# An antibody Fv against a bacterial DUF4258 domain-containing protein

The Fv covers a surface of this bacterial DUF4258 domain-containing protein made of several strands, the loops beside them and neighbouring helical segments. All structures and binding effects described here come from computational prediction, not from measurement.

Target: MGEIKAFKMTRERFEKLVNRLAADSSNITFINNCTHGDWERAVNYRQMLVCLQKGSVLSDPRWDEESQTHIGNMGRFHAGQDIVLEIALEKKQHLYVINVCQ

Starting Fv: VH: QVQLVQSGAEVKKPGASVKVSCKASGYTPRMEFLHWVRQAPGQGLEWMGYILPKLGITKYAQNFQDRVTMTRDTSISTAYMELSRLRSDDTAVYYCARSLLRQDPGILDYWGQGTTVTVSS VL: DIVMSQSPSSLSASVGDRVTITCKSSQSLYNEMKGKNNLAWYQQKPGKSPKLLIYWASSLQSGVPDRFSGSGSGTDFTLTISSLQPEDFATYYCQQSLFPITFGQGTKLEIK

Co-folded model of the target and the binder:
């Protein structure tokens, strides 16, 4: 069967889309809540939002057939706090923040 | 219009497991986040965790982390919550509840009818 | 975990009364990014599932009578029923919607 090659999302395209969508918080769903507990170790919403808006894509995004999303990472290293987000991009329209790491 | 229909009441002995189902029915149901919340007799509401069926992602409340498993079968629009190593203080009504509000997935805008689980010796 | 404290635990009132229930959180629920408070109110009648009344502290859920209103911001929130009806006798819960989700202990509203 003549299968069409999967369309690759580049790091640059993924980053640009994430930056644009994150300008409007209605485009973002936070799934992992790392803002609770000990506030000294917690990543607040502002840090996560800035990471989405100004951070860098750290690895090639991958396509997930089951969810129909592109999954990637965004990192920002700032003011003694390093943040890495795992995110899912749905149809260039919505962002899910899946995981937050320090 | 959309209904969350849960499986029927269960009676279990201590040490057993229970698996409760929650089926979304109605016109082309969409489940953004599906939560499980329980209520012991005469008590308040206790959040157990959620599943995001689209991504298969789960998050459990700390005190259920080692005993609860939440799964889904997207082909029949059904989610499951399994609680193992049951104790008498697990006697409660177990609710599934959904959130469609992507901006605040913890808002529970629709609830199933509840499933009574009784754990007795 | 964010602790939610409701007051009072129970209260008696007559049809037509104005009723106020308060809820306090151990941490601010205001989300500066979205301009909303992560707070909801639920009504539960005996033998029934909870029903969403108010979300984002003050937004009225579709199908809920406008005699219900919510107010407050940050850590202090209020549910008000402006003119109590017979069908309003129930238990009311506040809930913060950050993970892990926590509920207030409930306020039982009884007929006087």
């Amino acid at each position: 069967m003549g299968e069409i090659k999967a369309f690759k999302m580049t790091r640059e395209r993924f980053e640009k889309l994430v930056n644009r969508l994150a300008a409007d918080s209605s485009n973002i769903t936070f799934i992992n809540n790392c803002t609770h507990g000990d506030w000294e170790r917690a990543v607040n919403y502002r840090q996560m939002l800035v990471c989405l808006q100004k951070g860098s894509v750290l690895s090639d995004p991958r396509w997930d057939e089951e969810s129909q999303t592109h999954i990637g990472n965004m990192g920002r290293f700032h003011a003694g706090q390093d943040i890495v987000l795992e995110i899912a991009l749905e149809k260039k329209q919505h962002l899910y923040v899946i995981n937050v790491c320090q | 219009q959309v209904q969350l229909v849960q499986s029927g009441a269960e009676v279990k002995k201590p040490g057993a497991s229970v698996k409760v189902s929650c089926k979304a029915s109605g016109y082309t149901p969409r489940m953004e986040f599906l939560h499980w919340v329980r209520q012991a007799p005469g008590q308040g509401l206790e959040w157990m965790g959620y599943i995001l069926p689209k991504l298969g992602i789960t998050k459990y409340a700390q005190n259920f982390q080692d005993r609860v498993t939440m799964t889904r079968d997207t082909s029949i629009s059904t989610a499951y919550m399994e609680l193992s190593r049951l104790r008498s203080d697990d006697t409660a009504v177990y609710y599934c509840a959904r959130s469609l509000l992507r901006q605040d997935p913890g808002i529970l805008d629709y609830w199933g009818q509840g499933t009574t689980v009784t754990v007795s010796s | 975990d964010i602790v939610m404290s409701q007051s009072p635990s129970s209260l008696s009132a007559s049809v037509g009364d104005r009723v106020t229930i308060t809820c306090k959180s151990s941490q601010s629920l205001y989300n500066e990014m979205k301009g909303k408070n992560n707070l909801a109110w639920y009504q539960q009648k005996p033998g029934k599932s909870p029903k969403l009344l108010i979300y984002w502290a003050s937004s009225l859920q579709s199908g809920v009578p406008d005699r219900f209103s919510g107010s407050g911001s940050g850590t202090d929130f209020t549910l008000t029923i402006s003119s109590l009806q017979p069908e309003d006798f129930a238990t009311y819960y506040c809930q913060q919607s950050l993970f892990p989700i926590t509920f207030g202990q409930g306020t039982k509203l009884e007929i006087k």

Numbering is sequential along each chain. Binder residues carry H: (heavy) or L: (light), and target residues have no prefix. Each design is built on and compared with the reference, the best design so far, initially the starting Fv.

## The strand face and the CDR3 loops

Design 1 is H:R102L + L:P100Y. H:R102 forms a salt bridge with E90, lies against H94 and hydrogen-bonds through its backbone to T29, while L:P100 rests on H36. When the pair is introduced into the reference, predicted binding declines. The model cannot place this Fv reliably. Losing the charge pair is a plausible cause, but either substitution could be responsible.

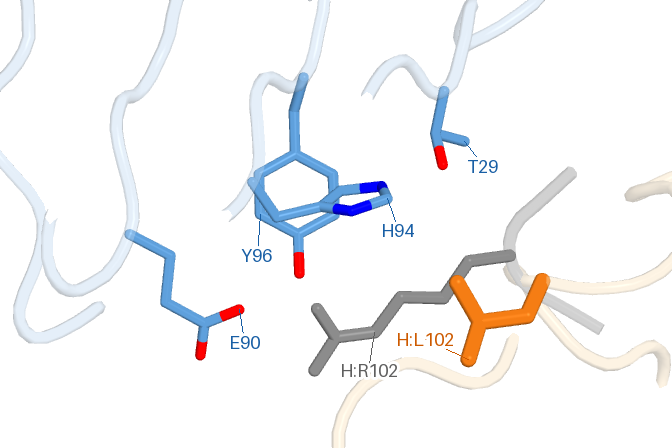
H:R102L near T29, E90, H94 and Y96, with the old side chain gray, the new one orange and target residues blue. In every panel, a dashed line is a polar contact in that particular model; only those that persist from model to model count as bonds in the text.

Design 2, H:I57W, replaces a CDR-H2 isoleucine that sits against I31 and I98. What it does is reduce predicted binding. The resulting pose is uncertain, though the indole may simply be too bulky for this aliphatic patch.

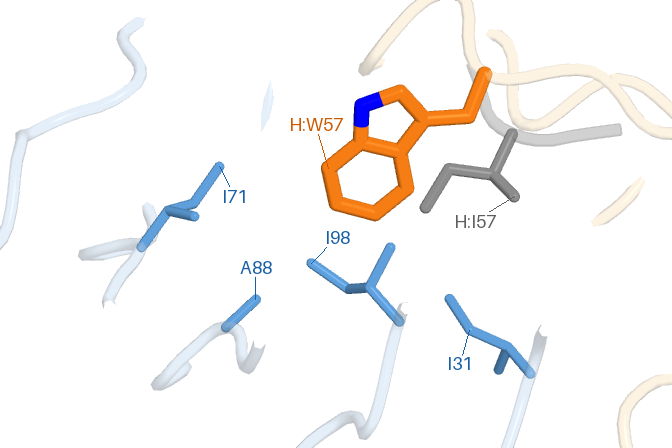
H:I57W with I31, I71, A88 and I98.

Design 3 is L:P100G + L:I101V in CDR-L3. The proline contacts H36, and the isoleucine has no lasting target contact. Under these substitutions, modelled affinity moves upward, and both enter the reference. Neither new residue steadily touches the target, and L:M33 stops packing against S25. The contacts do not explain the gain; glycine may let the loop relax.

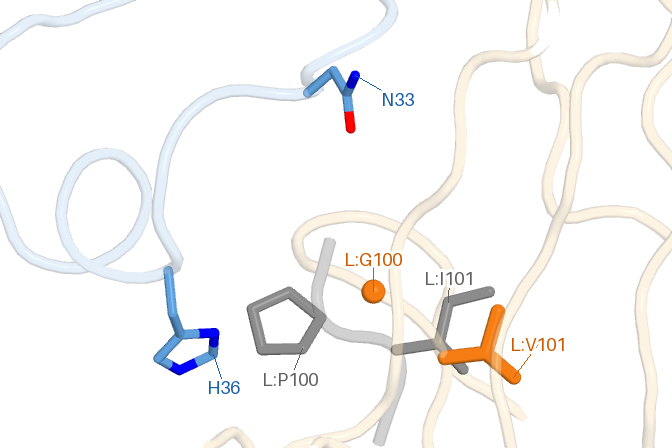
L:P100G + L:I101V with N33 and H36.

Design 4 is H:M31V + H:R102L. Both original residues lean on Y96, and the arginine also engages T29, E90 and H94. Edited this way, the Fv is expected to bind far less strongly. No dependable pose emerges. Both designs carrying H:R102L lose ground, which suggests that the arginine matters, though neither isolates it.

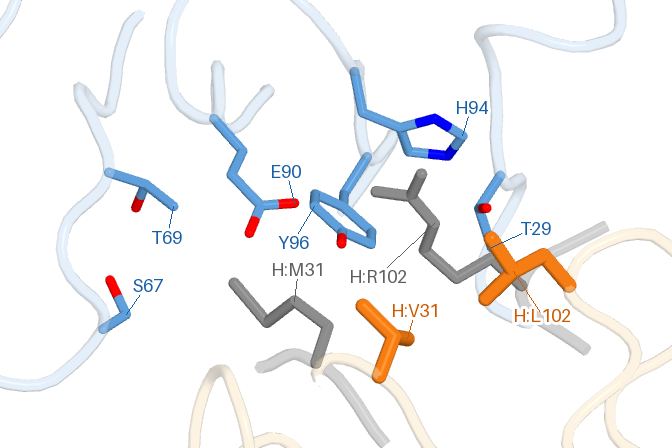
H:M31V + H:R102L with T29, E90, H94 and Y96.

## The Y45 helix and the CDR-H2 contacts

Design 5 is L:M33I in CDR-L1. The methionine lies among F30, Y45 and L49, its backbone hydrogen-bonded to S25. When isoleucine is introduced, computed binding improves, and this becomes the reference. L:I33 keeps the hydrogen bond and meets Y45, R46 and L49 on the helix. A branched, less flexible side chain probably costs less to immobilize there.

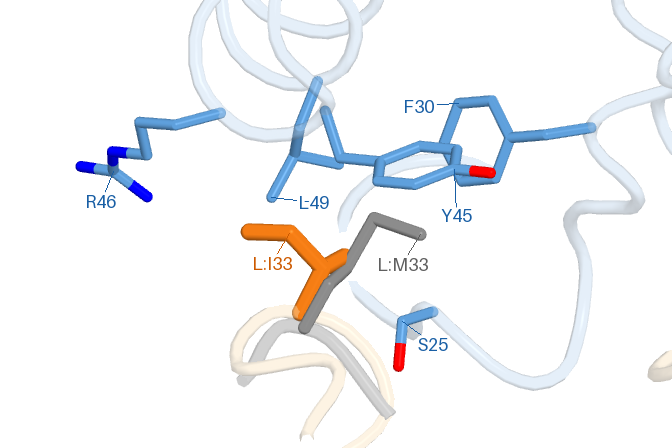
L:M33I among S25, F30, Y45, R46 and L49.

Design 6, H:L52Y + L:F99K, changes residues that contact I31 and H36, respectively. Its modelled effect is to reduce binding. H:Y52 still meets I31 and H:K54 gains polar contacts with S67 and E90, but L:K99 only grazes T35. Trading an aromatic contact for an unpaired charge may outweigh those gains, although the tyrosine could also contribute.

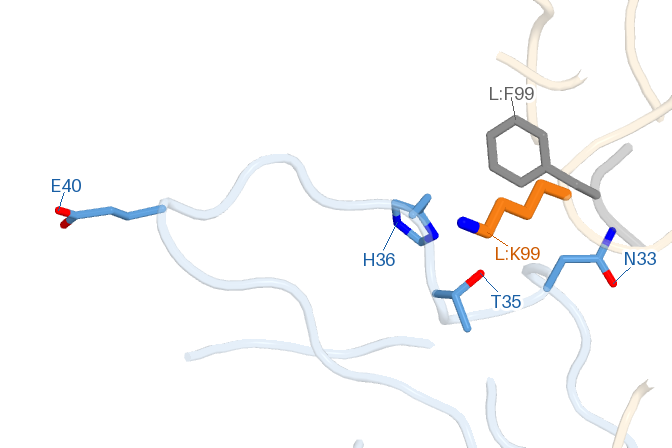
L:F99K with N33, T35, H36 and E40.

Design 7, H:I57E, puts a charge where isoleucine touches I31 and I98. Under this substitution, predicted affinity moves downward. The glutamate retains only I98, and nearby heavy-chain contacts rearrange. Together with the tryptophan result, this suggests that the site prefers a medium-sized nonpolar side chain.

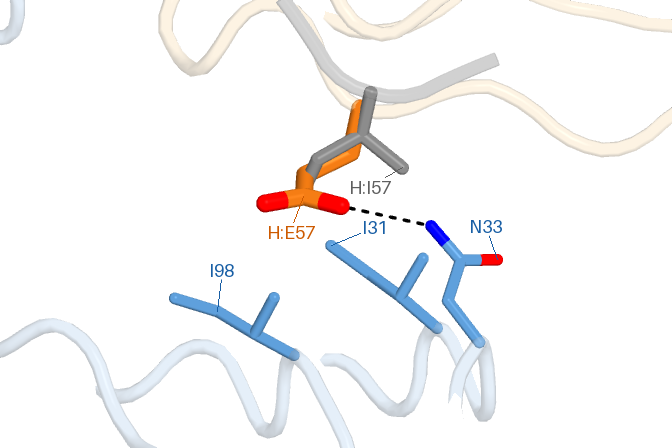
H:I57E with I31, N33 and I98.

Design 8, L:I33Y, replaces the isoleucine lying along Y45, R46 and L49. With this change, the Fv is expected to bind less strongly. Tyrosine keeps the same partners and the backbone bond to S25, so the contacts offer no explanation. Its large ring and polar tip may fit less comfortably.

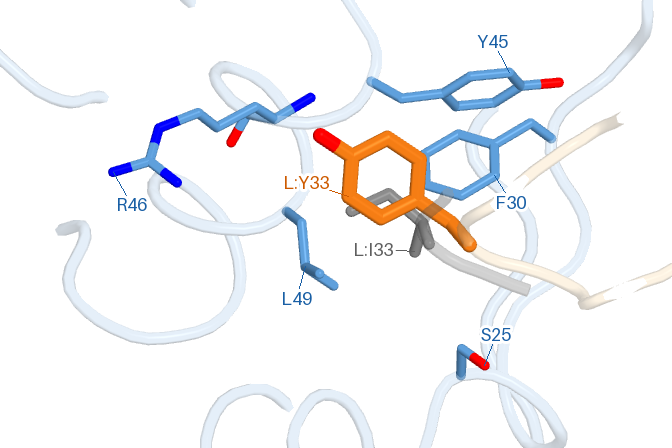
L:I33Y among S25, F30, Y45, R46 and L49.

Design 9, L:N31S, shortens a CDR-L1 residue that just brushes Y45. When it is introduced into the reference, predicted binding declines. Serine makes no persistent target contact. So light a touch hardly explains the loss, and asparagine may also help shape the loop.

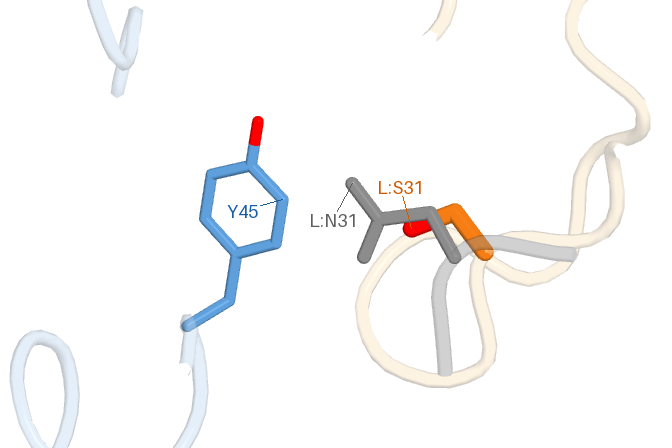
L:N31S beside Y45.

Design 10, L:L98V, alters a CDR-L3 leucine in faint contact with N32 and Y45. What this does is reduce computed binding. Valine only skims Y45, while H:F33 loses T29 and H:K59 loses N32. The effect may be indirect, through a change in how the heavy chain sits.

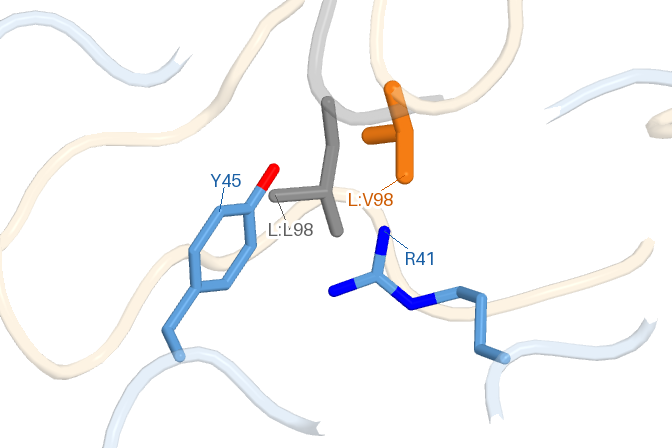
L:L98V with R41 and Y45.

## CDR-L1 and its neighbouring loops

Design 11 is H:P105V + L:I33F. The CDR-H3 proline rests on T29, while the isoleucine contacts the Y45 helix and bonds to S25. Under the pair, modelled affinity moves downward. H:V105 scarcely reaches F30. L:F33 spreads across S25, I28, F30, Y45 and L49 but loses R46 and the backbone hydrogen bond. An aromatic ring again seems a poorer fit, though the valine may share the blame.

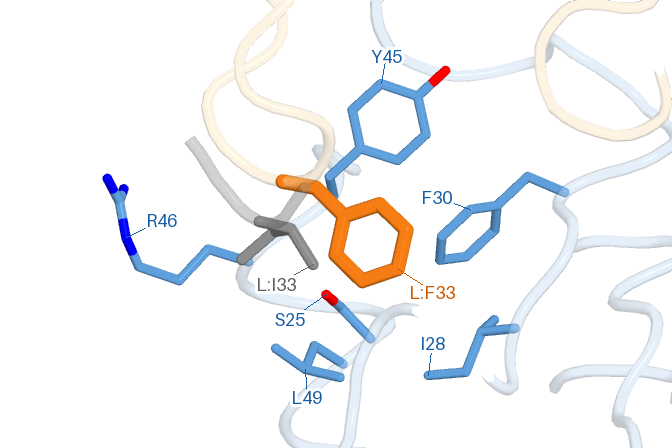
L:I33F among S25, I28, F30, Y45, R46 and L49.

Design 12 is H:Q103S + L:K34F. The glutamine hydrogen-bonds to the backbone of S26, and the lysine to those of S25 and I28. So edited, the Fv is predicted to bind about as strongly, and the reference is kept. Serine disengages, while phenylalanine preserves the lysine's packing against S25 and F30 without its hydrogen bonds. Those bonds may be worth little, or the substitutions may offset each other.

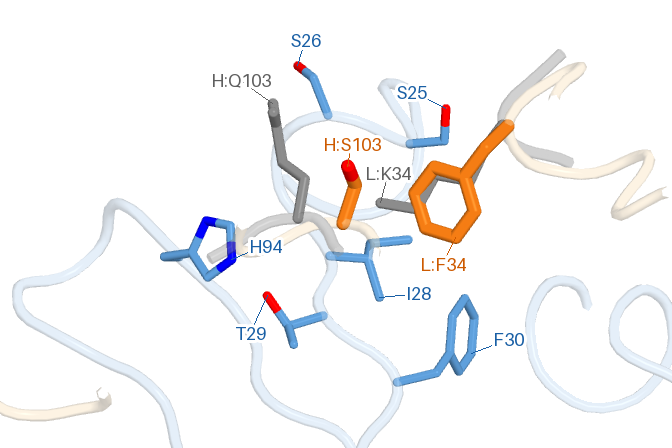
H:Q103S + L:K34F with S25, S26, I28 and F30.

Design 13 is L:N31Y + L:F99M. The asparagine grazes Y45, and the phenylalanine sits against H36. When both are replaced, computed binding declines. L:Y31 meets Y45 more fully, but L:M99 only brushes E40, and H:Q103 lets go of S26. As in design 6, removing the L:F99 ring may be costly, though it is not tested alone.

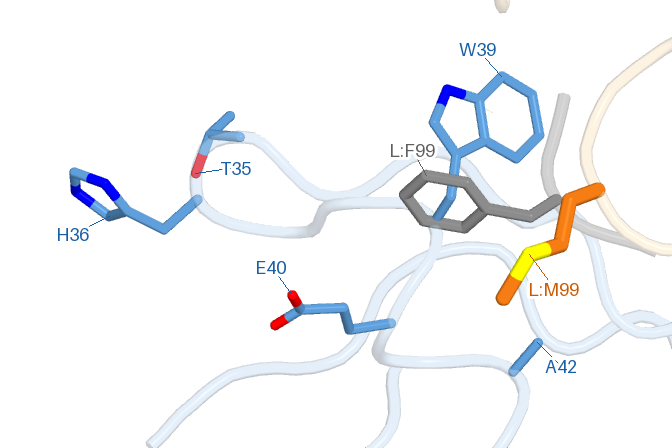
L:F99M with T35, H36, W39 and E40.

## The heavy chain around I31

Design 14, H:F33L, changes the CDR-H1 phenylalanine covering T29 and I31. What it does is boost predicted binding greatly, and it joins the reference. Leucine keeps only I31, and the pose shifts: H:L55 gains D64 and I71, and framework H:T74 reaches E66. The H:R72 salt bridge to E66, the H:R102 backbone bond to T29 and the H:K59 contact with N32 disappear. The smaller side chain probably lets the heavy chain settle into a better overall fit.

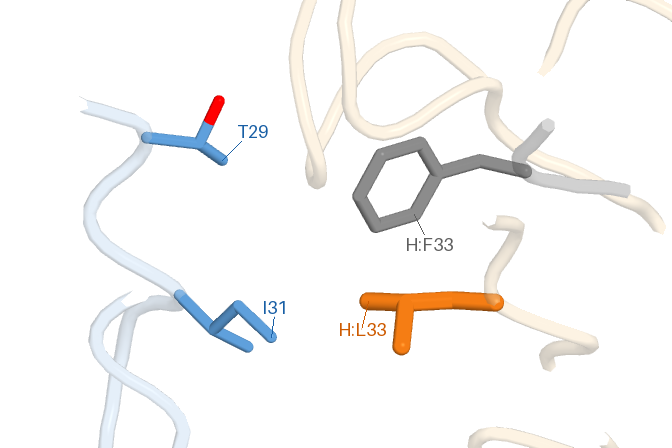
H:F33L with T29 and I31.

Design 15 is H:Y50S + H:P105V. Both original residues press on I31, and the proline also on T29. With these changes, the Fv is expected to bind far less strongly. Serine has no stable target contact, and valine lies against I31 and N32. Uncovering part of I31 and loosening CDR-H3 are both plausible costs.

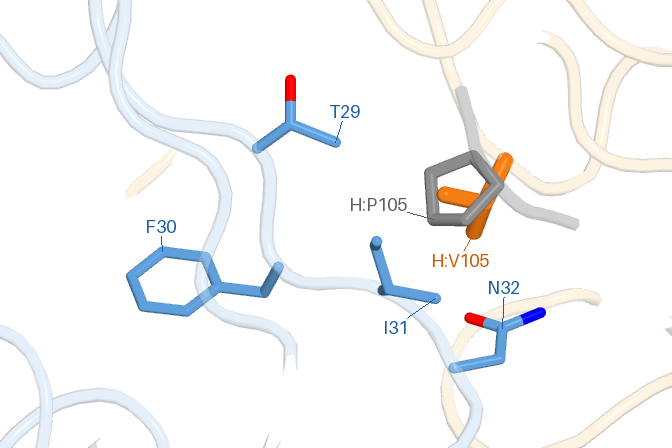
H:P105V with T29, F30, I31 and N32.

Design 16 is H:Y50R + H:L52H in CDR-H2. The tyrosine lies on I31, and the leucine lightly touches I31 and I98. Under this pair, modelled affinity moves sharply downward. Arginine only skims I31, N32 and I98, and histidine holds no steady contact. Charged or polar replacements appear poorly matched to these two isoleucines.

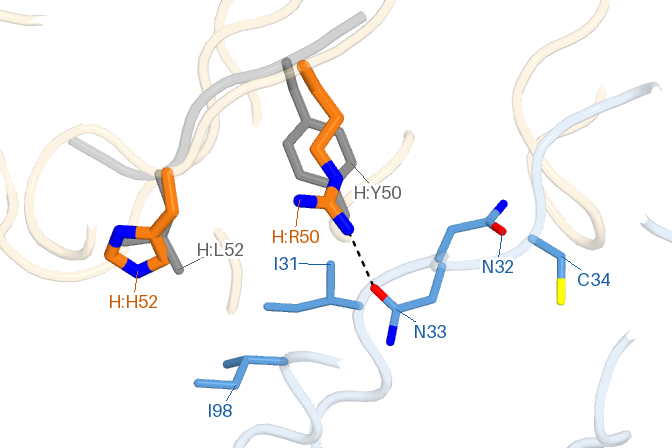
H:Y50R + H:L52H with I31, N32 and I98.

Design 17 is H:Y50R + H:L101W. The tyrosine contacts I31, while the CDR-H3 leucine nestles against T29, I31 and Y96 and bonds to T29 through its backbone. If edited this way, the Fv is predicted to bind less strongly. Arginine hardly reaches I31, and tryptophan keeps I31 and Y96 but loses T29. H:R30 gains S67, Q68 and a salt bridge with E90, which may partly offset poorer central packing.

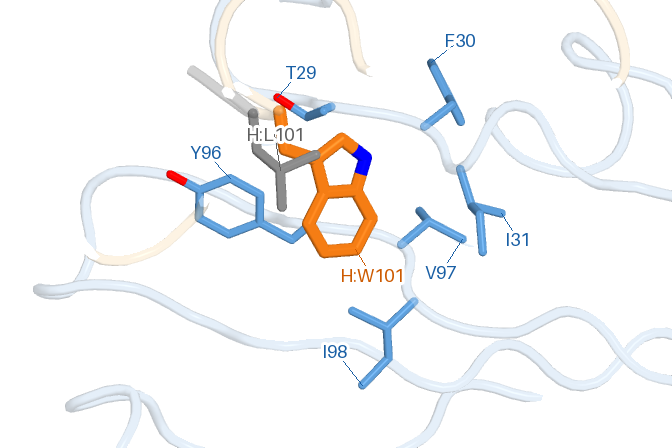
H:L101W with T29, I31, Y96 and I98.

## The interface as a whole

The best design overall is design 14, which carries H:F33L + L:M33I + L:P100G + L:I101V. It is predicted to bind far better than the start, and its interface is modelled with confidence.

Final Fv: VH: QVQLVQSGAEVKKPGASVKVSCKASGYTPRMELLHWVRQAPGQGLEWMGYILPKLGITKYAQNFQDRVTMTRDTSISTAYMELSRLRSDDTAVYYCARSLLRQDPGILDYWGQGTTVTVSS VL: DIVMSQSPSSLSASVGDRVTITCKSSQSLYNEIKGKNNLAWYQQKPGKSPKLLIYWASSLQSGVPDRFSGSGSGTDFTLTISSLQPEDFATYYCQQSLFGVTFGQGTKLEIK

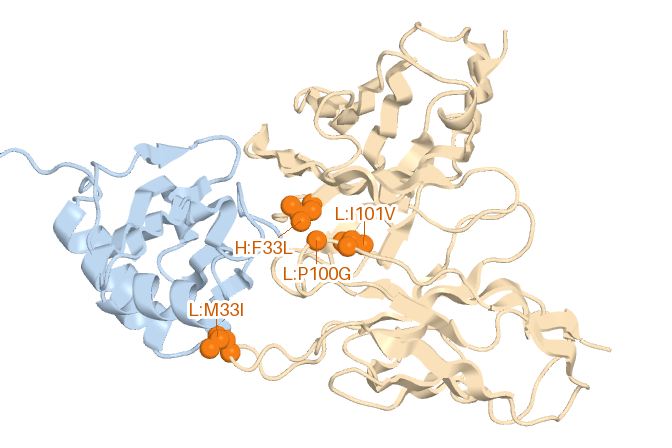
The final complex, with the target pale blue, the binder pale orange and side chains that differ from the start as orange spheres.

The predictions favor close nonpolar packing around I31 and I98. Leucine is preferred to phenylalanine at H:33, and isoleucine to tryptophan or glutamate at H:57. H:Y50, H:L101 and H:P105 complete this cluster, and H:R102 supplies a positive charge opposite E90. These four look worth keeping, although their evidence comes only from paired substitutions.

On the light chain, the predictions favor a compact aliphatic residue at L:33, lying along the Y45 helix with its backbone bonded to S25. They also favor keeping L:N31, L:L98 and, less certainly, the ring of L:F99, all of which contact Y45 in the final model. L:G100 and L:V101 are supported as a pair.

The changes to avoid, by these predictions, are large rings at H:57 or L:33, charges facing I31 and I98, and trimming a side chain merely because its contact looks slight.